# Reading an antibody interface, side chain by side chain

The target is a plasmid stabilization system family protein from the Rhizobium/Agrobacterium group, possibly just one domain of it, and the binder is an antibody Fv.

Target sequence: MTRPLIIHPDAAGELNDLYDYIAERSGSDRAWSYVSAVKSFLADLCAYPERGSLRSGAVDGLRIIGFRRRLSIAFVAREGDVLVLGFFYAGRNIDAALLDQRANPTEGP

Starting design: VH: QVQLVESGGNVVQPGRSLRLSCTASGFPLFHKFIHWVRQAPDKGLEWVAIINSFLDVTFYADSVKGRFTISRDNSKDTLYLQMNSLRAEDTAVYYCAKGLSKDGSPHYMGVWGQGTTVTVSS VL: DIQMTQSPSTLSASVGDRVTITCRASQSISNNVAWYQQKPGKAPKLLIYKASTLQSGVPSRFSGSGSGTEFTLTISGLQPDDFATYYCQQARWPATFGQGTKVEIK

Computed backbone of the complex, before any changes:
């Protein structure tokens, strides 16, 4: 029943930046603990992916869900997986154009 | 003293397998983005794969998907690229490269290994 | 995938020249471009990322500009160490490289 989790590589870059941010200010143990909790949260999300706020717009089926007040996670639940499209920390505005590009990979030549 | 060193390049026949290694020193590689990039003789650069082991992120170029697999050494600082069903067009120098960690994009490749040469020929 | 087209493919120049290499993306990529230098038998070396940000340790005679679909690497006052092949790279997933520009001694 559980769909696999896929984190878009650019979204993974955002999560890695959050790790580095926390590690610099609060130490690597806290960074590890926080990001591990995000990973656990994402795993739970894959079991019940119709959570969060559904957003209308260019990205079909886009959902936003909060984690511990400061992190917004953008994702879509697809037939075969759950795709994480972005992480927005500390009140950063959700960038619809960025999410659209990540959801709709470019075609080759 | 941040370094990446590739090894395991060889001459093999089409259809065979080969495993490359990428060993890091001066930094822990487990939570960093590591790429494989290849360059065929007298050709340009082609991205092959990206991994971040901590985030469980692994992606492959379409040209190698289903044939190449990244794994890691349980003891730490080494990644492997398992290359199966090798073809003549896989002939290249293979580099591993570390993504920049501070500027938001894992795709800017700031540290490169020296490369290891794979030749696939009859 | 986003294609990167470099021009020229080969360029002959003398020490002291100003050299300009252009890269065009098949769709807008904002400032998501890197430039690399590669010498024969060596790995590529990152010069510029985010279109115009100079990587640490890179001489100031290298500069980058552009946004959207058109990007430029400029070398002001070419030095003997600068004869090499240069690649642009778009930095969205999946990463793709231009075909390269070889800068040769005239």
């Amino acid at each position: 029943m559980t769909r696999p989790l896929i984190i878009h590589p650019d979204a993974a870059g955002e999560l890695n930046d959050l790790y580095d941010y926390i590690a610099e200010r609060s130490g690597s143990d806290r960074a590890w603990s926080y990001v591990s909790a995000v990973k656990s949260f994402l795993a739970d999300l894959c079991a019940y992916p119709e959570r969060g706020s559904l957003r209308s717009g260019a990205v079909d089926g886009l959902r936003i869900i909060g984690f511990r007040r400061r992190l917004s996670i953008a994702f879509v639940a697809r037939e075969g997986d759950v795709l994480v499209l972005g992480f927005f920390y500390a009140g950063r505005n959700i960038d619809a154009a960025l999410l659209d590009q990540r959801a709709n990979p470019t075609e080759g030549p | 003293q941040v370094q990446l060193v590739e090894s395991g390049g060889n001459v093999v026949q089409p259809g065979r397998s080969l495993r490359l290694s990428c060993t890091a020193s001066g930094f822990p590689l487990f939570h960093k983005f590591i790429h494989w990039v290849r360059q065929a003789p007298d050709k340009g650069l082609e991205w092959v794969a990206i991994i971040n082991s901590f985030l469980d992120v692994t992606f492959y170029a379409d040209s190698v998907k289903g044939r190449f697999t990244i794994s890691r050494d349980n003891s730490k600082d080494t990644l492997y690229l398992q290359m199966n069903s090798l073809r003549a067009e896989d002939t290249a120098v293979y580099y591993c490269a570390k993504g920049l960690s501070k500027d938001g994009s894992p795709h800017y490749m700031g540290v490169w290994g020296q490369g290891t040469t794979v030749t696939v020929s009859s | 995938d986003i294609q990167m087209t470099q021009s020229p493919s080969t360029l002959s120049a003398s020490v002291g020249d100003r050299v300009t290499i252009t890269c065009r993306a098949s769709q807008s990529i904002s400032n998501n471009v890197a430039w690399y230098q590669q010498k024969p038998g060596k790995a590529p070396k990152l010069l510029i990322y985010k279109a115009s940000t100079l990587q640490s340790g890179v001489p100031s005679r290298f500069s980058g500009s552009g946004s959207g679909t058109e990007f430029t690497l400029t070398i002001s006052g070419l030095q003997p160490d600068d004869f090499a092949t240069y690649y642009c790279q778009q930095a969205r997933w999946p990463a793709t490289f231009g075909q390269g520009t070889k800068v040769e001694i005239k």

Residues are numbered sequentially along each chain, not by an antibody scheme. All structures and outcomes here come from computation, and none was measured by experiment.

The starting design lies across the target helix running from Pro9 to Asp20. Heavy-chain Phe33 rests on that helix, while heavy-chain Phe54 reaches target Tyr19, Trp32 and Val35, and heavy-chain Asp56 forms a salt bridge with target Lys39. Heavy-chain Phe59 and light-chain Trp93 flank target Pro9, and heavy-chain His107 hydrogen-bonds to target Asp10. Each candidate is made from, and compared with, the best design so far, called the parent.

## Candidate 1

Heavy-chain Phe33 touches target Ala12, Gly13 and Asn16; Phe54 touches target Tyr19, Trp32 and Val35; and Phe59 touches target Ile6 and Pro9. What follows from replacing Phe33 with Ile, Phe54 with Val and Phe59 with Ile?

Prediction: The modelled interface deteriorates sharply, and no reliable pose emerges. Short, branched side chains probably cannot cover the surface that the rings did.

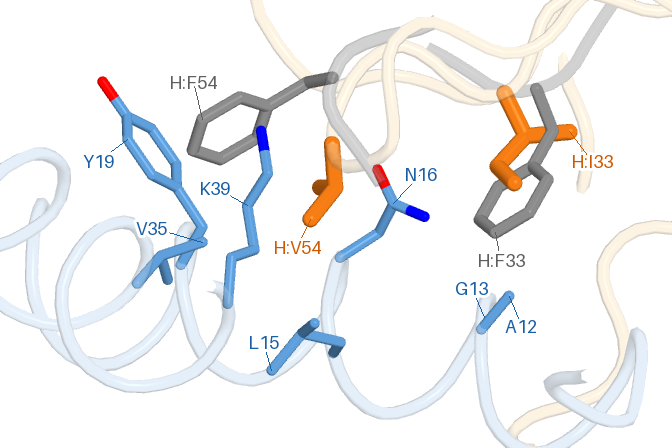
Heavy-chain Phe54 to Val and Phe33 to Ile near target Ala12, Asn16 and Tyr19, with old side chains gray, new ones orange and target residues blue. In every panel, a dashed line is a polar contact in that particular model; the discussion ignores those that don't recur across predictions.

## Candidate 2

Heavy-chain Asn52 only grazes target Asn16, while heavy-chain Phe59 lies against target Ile6 and Pro9. How do Asn52 to Tyr and Phe59 to Val fare?

Prediction: The modelled interface deteriorates. Tyr52 meets target Ala12 and hydrogen-bonds to Asn16, but Val59 scarcely reaches target Pro9, and heavy-chain Phe54 leaves target Tyr19. The lost nonpolar contact may outweigh the gain.

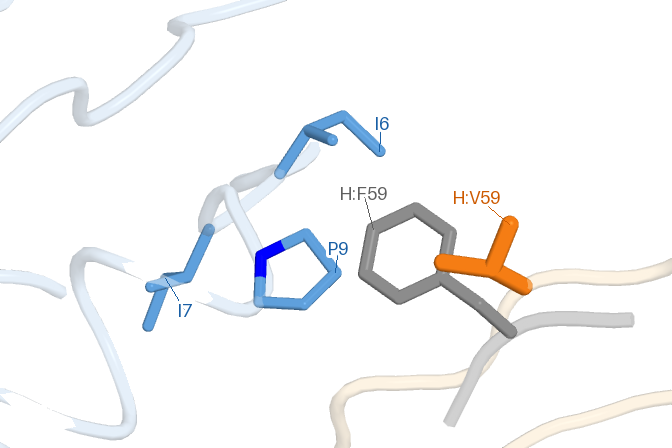
Heavy-chain Phe59 to Val beside target Ile6, Ile7 and Pro9.

## Candidate 3

What about heavy-chain Phe59 to Tyr, adding a hydroxyl near target Ile6 and Pro9, with Lys102 to Ser, where the lysine brushes target Asp17?

Prediction: A large deterioration of the modelled interface follows. Tyr59 keeps target Pro9 and hydrogen-bonds to the Ile7 backbone but loses Ile6. Ser102 still brushes target Asp17, and heavy-chain Pro106 leaves target Gly13. Burying a hydroxyl, or removing a positive charge near an acid, could be responsible.

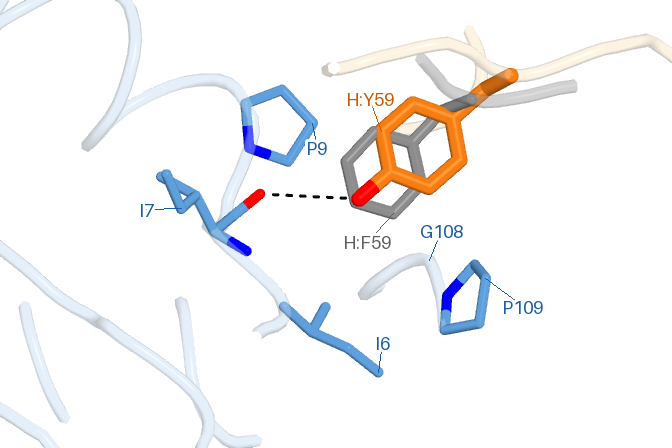
Heavy-chain Phe59 to Tyr with target Ile6, Ile7 and Pro9.

## Candidate 4

Heavy-chain Phe33 covers target Ala12, Gly13 and Asn16, and heavy-chain Phe54 meets target Tyr19, Trp32 and Val35. What do Phe33 to Val and Phe54 to Leu do?

Prediction: They make the modelled interface deteriorate. Leu54 keeps those partners and adds target Leu15 and Asn16, but Val33 hardly meets the helix. New hydrogen bonds form nearby, while the salt bridge to target Lys39 disappears. Giving up both rings together may leave the helix poorly supported.

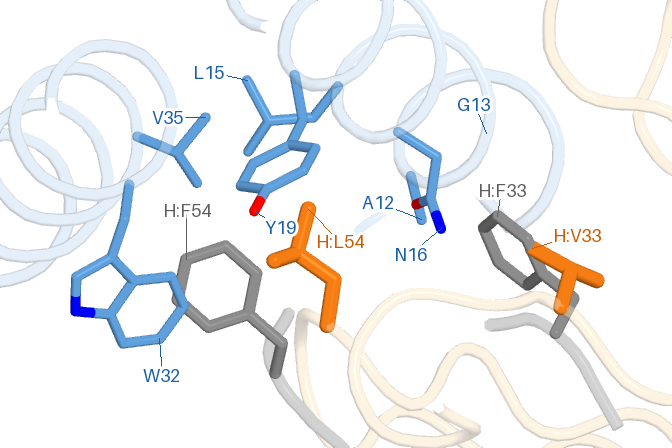
Heavy-chain Phe54 to Leu and Phe33 to Val among target Ala12, Asn16, Tyr19 and Trp32.

## Candidate 5

Heavy-chain Phe30 leans on target Trp32, and heavy-chain Phe33 on target Ala12, Gly13 and Asn16. What is the effect of Phe30 to Leu with Phe33 to Leu?

Prediction: The modelled interface improves, and this becomes the parent. Leu30 still meets target Trp32, while Leu33 retains only Ala12. Target Asp20 gains a hydrogen bond from heavy-chain His31 and a salt bridge with Lys32. The smaller side chains may let this loop settle closer to the acid.

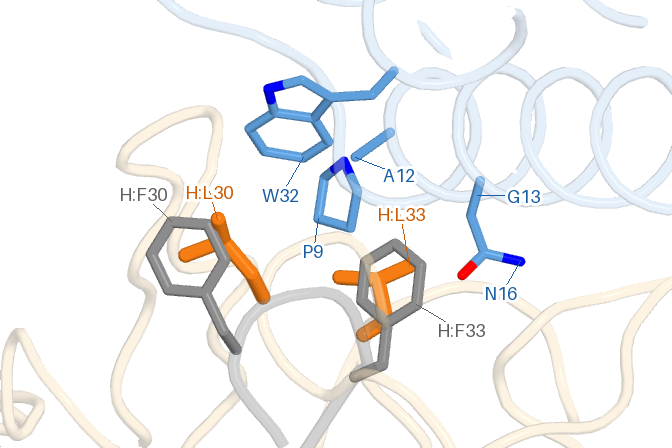
Heavy-chain Phe33 to Leu and Phe30 to Leu near target Ala12, Asn16 and Trp32.

## Candidate 6

Heavy-chain Leu30 now touches target Trp32, and Leu33 touches target Ala12. Between them, His31 contacts target Asn16, Tyr19 and Asp20. How do Leu30 to Phe, His31 to Asn and Leu33 to Phe compare?

Prediction: With no dependable pose, the modelled interface deteriorates greatly. This is the starting design with only His31 changed, which points to the histidine. Asparagine probably cannot reproduce its ring's fit against target Tyr19.

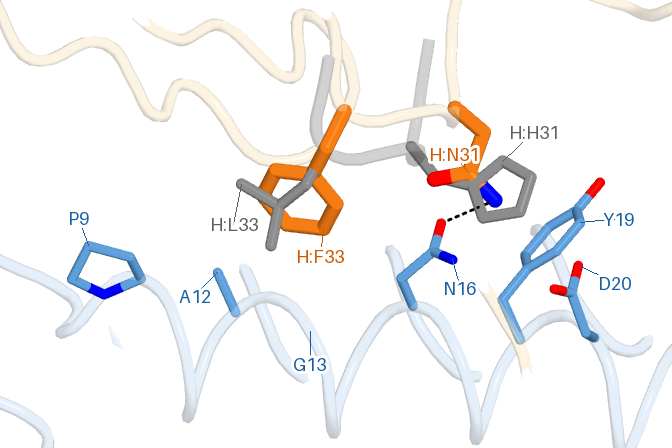
Heavy-chain Leu33 to Phe and His31 to Asn with target Ala12, Asn16, Tyr19 and Asp20.

## Candidate 7

Heavy-chain Phe54 sits against target Trp32, Val35, Ser36 and Lys39, and light-chain Trp93 against target His8 and Pro9. What happens with Phe54 to Met and Trp93 to Phe?

Prediction: The modelled interface deteriorates badly. Phe93 keeps its partners, but Met54 moves toward target Asn16 and Tyr19 and the pose shifts. Heavy-chain Leu30 loses target Trp32, and His31 its bond to target Asp20. The shift seems to undo this parent's particular fit.

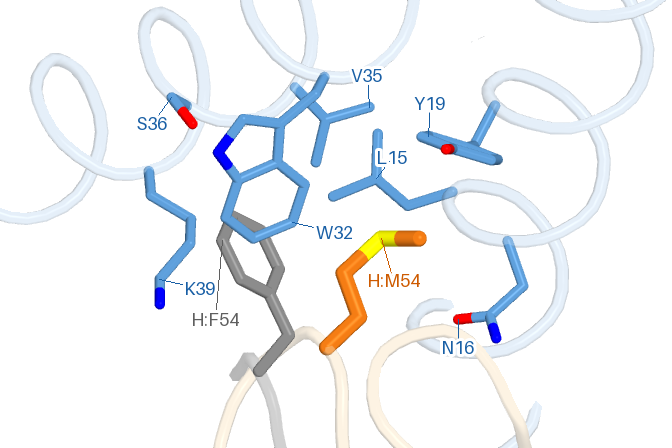
Heavy-chain Phe54 to Met among target Tyr19, Trp32, Val35 and Lys39.

## Candidate 8

Heavy-chain Ile50 skims target Pro9, Val57 touches target Ile7, and Phe59 touches target Pro9. What comes of Ile50 to Met, Val57 to Leu and Phe59 to Asn?

Prediction: Here the modelled interface deteriorates steeply, although Met50 and Asn59 reach target Pro9 and Leu57 holds Ile7. Heavy-chain Leu33 loses target Ala12, and His31 loses target Asp20. Polar Asn59 may suit this nonpolar patch poorly, though its effect is not isolated.

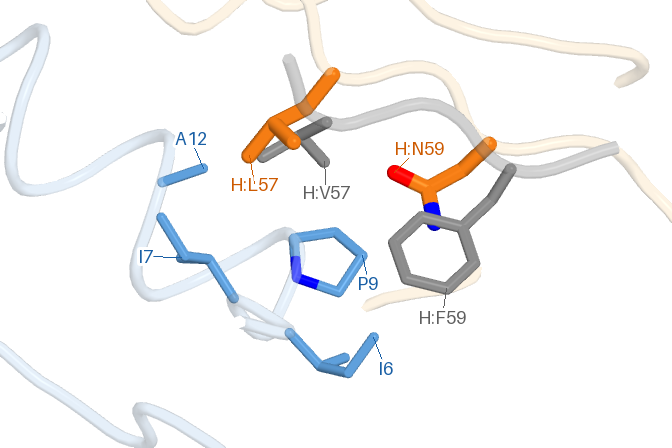
Heavy-chain Val57 to Leu and Phe59 to Asn beside target Ile6, Ile7 and Pro9.

## Candidate 9

Heavy-chain Ser101 hydrogen-bonds to target Asn16 and Asp20, and heavy-chain Phe59 rests on target Pro9. Where do Phe59 to Leu and Ser101 to Gly lead?

Prediction: They lead to a major deterioration of the modelled interface. Leu59 has no lasting contact, Gly101 only skims target Asn16 and Asp17, and the salt bridge to target Lys39 breaks. Both replacements likely leave too little side chain facing the target.

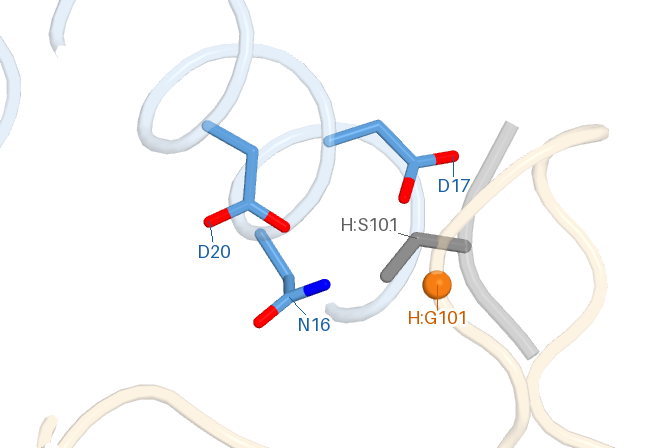
Heavy-chain Ser101 to Gly near target Asn16, Asp17 and Asp20.

## Candidate 10

Heavy-chain Leu30 contacts target Trp32, and light-chain Arg92 contacts target Gln101. What results from Leu30 to Phe and Arg92 to Tyr?

Prediction: The modelled interface is essentially unchanged, so the parent stays. Phe30 adds target Tyr19, Tyr92 keeps target Gln101, and heavy-chain Ser101 drops its bond to target Asn16. Both positions appear tolerant, unless their effects cancel.

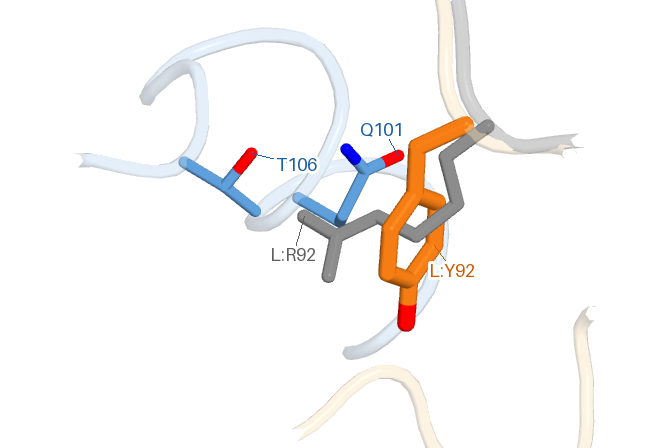
Light-chain Arg92 to Tyr with target Gln101 and Thr106.

## Candidate 11

Heavy-chain Leu55 nestles among target Ile7, Ala12 and Leu15, while heavy-chain Ser101 bonds to target Asn16 and Asp20. How does the design respond to Leu55 to Phe and Ser101 to Thr?

Prediction: The modelled interface deteriorates severely, leaving the placement uncertain. A rigid ring may not fit the leucine's niche, and threonine's branch could also interfere.

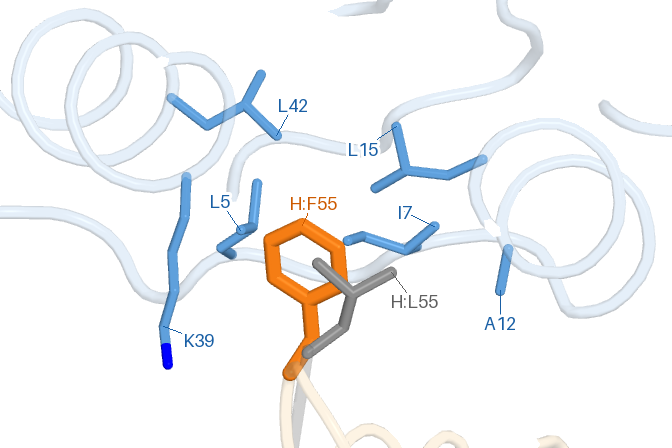
Heavy-chain Leu55 to Phe among target Ile7, Ala12 and Leu15.

## Candidate 12

Heavy-chain His31 hydrogen-bonds to target Asp20, and heavy-chain His107 to target Asp10. What if the replacements are His31 to Asp and His107 to Tyr?

Prediction: The modelled interface deteriorates drastically, and no trustworthy pose is found. Asp31 would lose the ring and face a like charge, while Tyr107 may be too long to keep the bond to target Asp10.

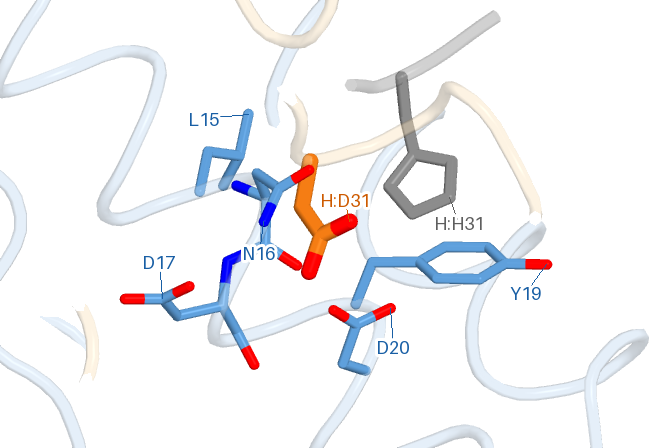
Heavy-chain His31 to Asp, laid onto the parent's pose, near target Asn16, Tyr19 and Asp20.

## Candidate 13

Heavy-chain Leu55 touches target Ile7, Ala12 and Leu15; Val57 also touches target Ile7; and Ser101 bonds to target Asn16 and Asp20. What do Leu55 to Gln, Val57 to Ile and Ser101 to Ala bring?

Prediction: Again the modelled interface deteriorates sharply, without a settled pose. Gln55 would put an amide in a greasy niche, and Ala101 offers neither a hydroxyl nor much bulk. Either could contribute.

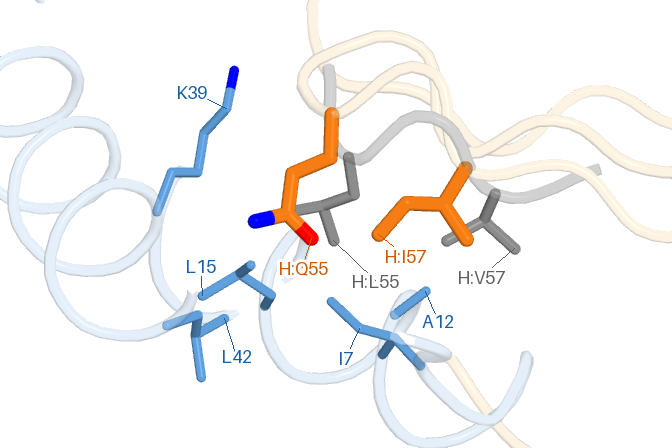
Heavy-chain Leu55 to Gln and Val57 to Ile beside target Ile7, Ala12 and Leu15.

## Candidate 14

Heavy-chain Phe54 lies by target Trp32 and Val35, its backbone bonded to target Lys39, and Leu55 lies by target Ile7 and Leu15. How do Phe54 to Pro and Leu55 to Lys turn out?

Prediction: No credible pose remains, and the modelled interface deteriorates heavily. Proline may distort the loop, while Lys55 would bring a positive charge into nonpolar surroundings near target Lys39.

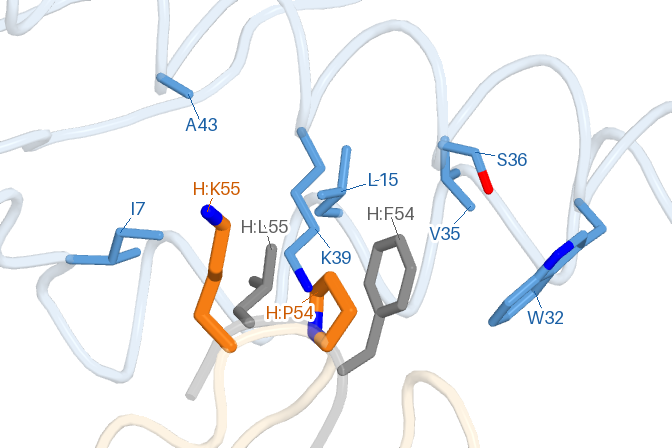
Heavy-chain Leu55 to Lys and Phe54 to Pro, laid onto the parent's pose, with target Leu15, Trp32 and Lys39.

## Candidate 15

Heavy-chain Leu30 meets target Trp32, while heavy-chain His31 and Ser101 both contact target Asn16 and Asp20. What follows from Leu30 to Phe, His31 to Asn and Ser101 to Asp?

Prediction: The modelled interface deteriorates by a wide margin, with the binder's position unresolved. Phe30 was tolerated in candidate 10, so the likelier causes are the missing histidine and a new acid facing target Asp17 and Asp20.

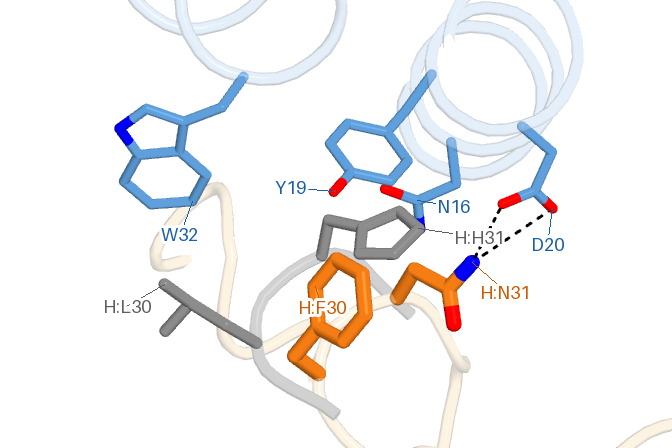
Heavy-chain His31 to Asn and Leu30 to Phe near target Tyr19, Asp20 and Trp32.

## Candidate 16

Heavy-chain Leu33 touches target Ala12, and Phe54 touches target Trp32, Val35, Ser36 and Lys39. Light-chain Trp93 touches target His8 and Pro9. What about Leu33 to Phe, Phe54 to Met and Trp93 to Phe?

Prediction: The modelled interface improves, giving a new parent. Phe33 spans target Ala12, Gly13 and Asn16, Met54 meets target Tyr19 and Trp32, and Phe93 adds a backbone hydrogen bond to target Asp10. Heavy-chain Leu30 and His31 lose target Trp32 and Asp20, respectively. Only Phe33 separates this from candidate 7, so its ring probably steadies the helix enough for the other replacements to fit.

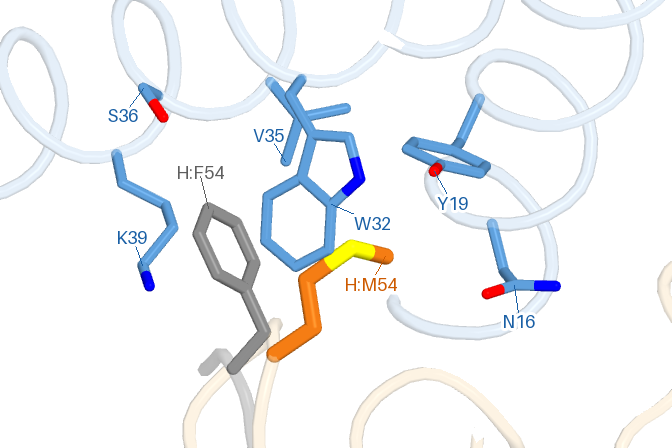
Heavy-chain Phe54 to Met with target Tyr19, Trp32, Val35 and Lys39.

## Candidate 17

In this parent, heavy-chain Leu30 has no stable contact, and heavy-chain Ser101 just grazes target Asn16 and Asp17. What do Leu30 to Phe and Ser101 to Leu do?

Prediction: The modelled interface improves, and both replacements are kept. Phe30 reaches target Trp32, and Leu101 lies along target Gly13, Asn16 and Asp17. With the serine's hydrogen bonds already gone, leucine probably fills open space at little cost, though the credit cannot be divided between the two.

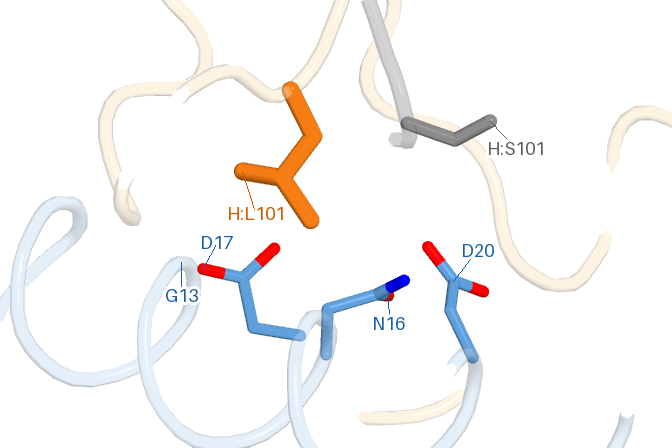
Heavy-chain Ser101 to Leu along target Gly13, Asn16, Asp17 and Asp20.

## The resulting design

Candidate 17 is the best overall, with a confidently modelled interface far improved over the start. Its net replacements are heavy-chain Phe54 to Met and Ser101 to Leu, and light-chain Trp93 to Phe.

Final design: VH: QVQLVESGGNVVQPGRSLRLSCTASGFPLFHKFIHWVRQAPDKGLEWVAIINSMLDVTFYADSVKGRFTISRDNSKDTLYLQMNSLRAEDTAVYYCAKGLLKDGSPHYMGVWGQGTTVTVSS VL: DIQMTQSPSTLSASVGDRVTITCRASQSISNNVAWYQQKPGKAPKLLIYKASTLQSGVPSRFSGSGSGTEFTLTISGLQPDDFATYYCQQARFPATFGQGTKVEIK

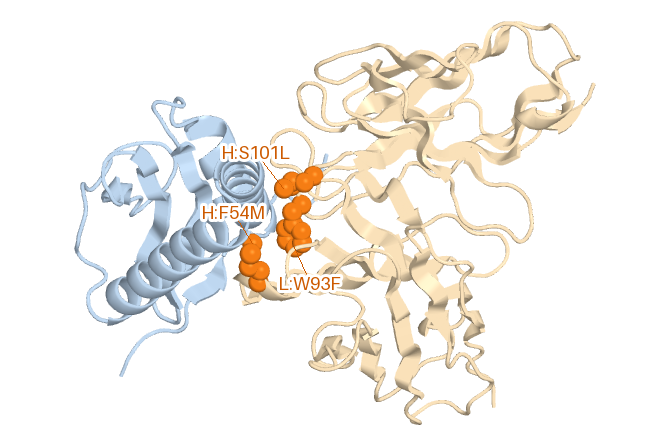
The whole final complex, with the target pale blue, the binder pale orange and side chains that differ from the start as orange spheres.

## What this target wants

The predictions favor broad nonpolar cover over the target helix around Ala12, Gly13 and Asn16, supplied by heavy-chain Phe33 and Leu101. Beside it, heavy-chain Phe30, His31 and Met54 engage target Tyr19 and Trp32. Positions 33 and 54 appear coupled, since Met54 fares well only with Phe33.

Toward the target's N-terminus, the predictions favor leucine at heavy-chain 55 and phenylalanine at heavy-chain 59 and light-chain 93. Every candidate replacing Leu55 or Phe59 fares worse, though always alongside other changes. Polar anchors complete the fit: heavy-chain Asp56 pairs with target Lys39, and heavy-chain His107 with target Asp10.

The predictions discourage replacing heavy-chain His31, placing acids opposite target Asp17 and Asp20, putting polar or bulkier residues at heavy-chain 55, and shrinking heavy-chain 33 and 54 together. Extra hydrogen bonds do not seem to make up for lost packing.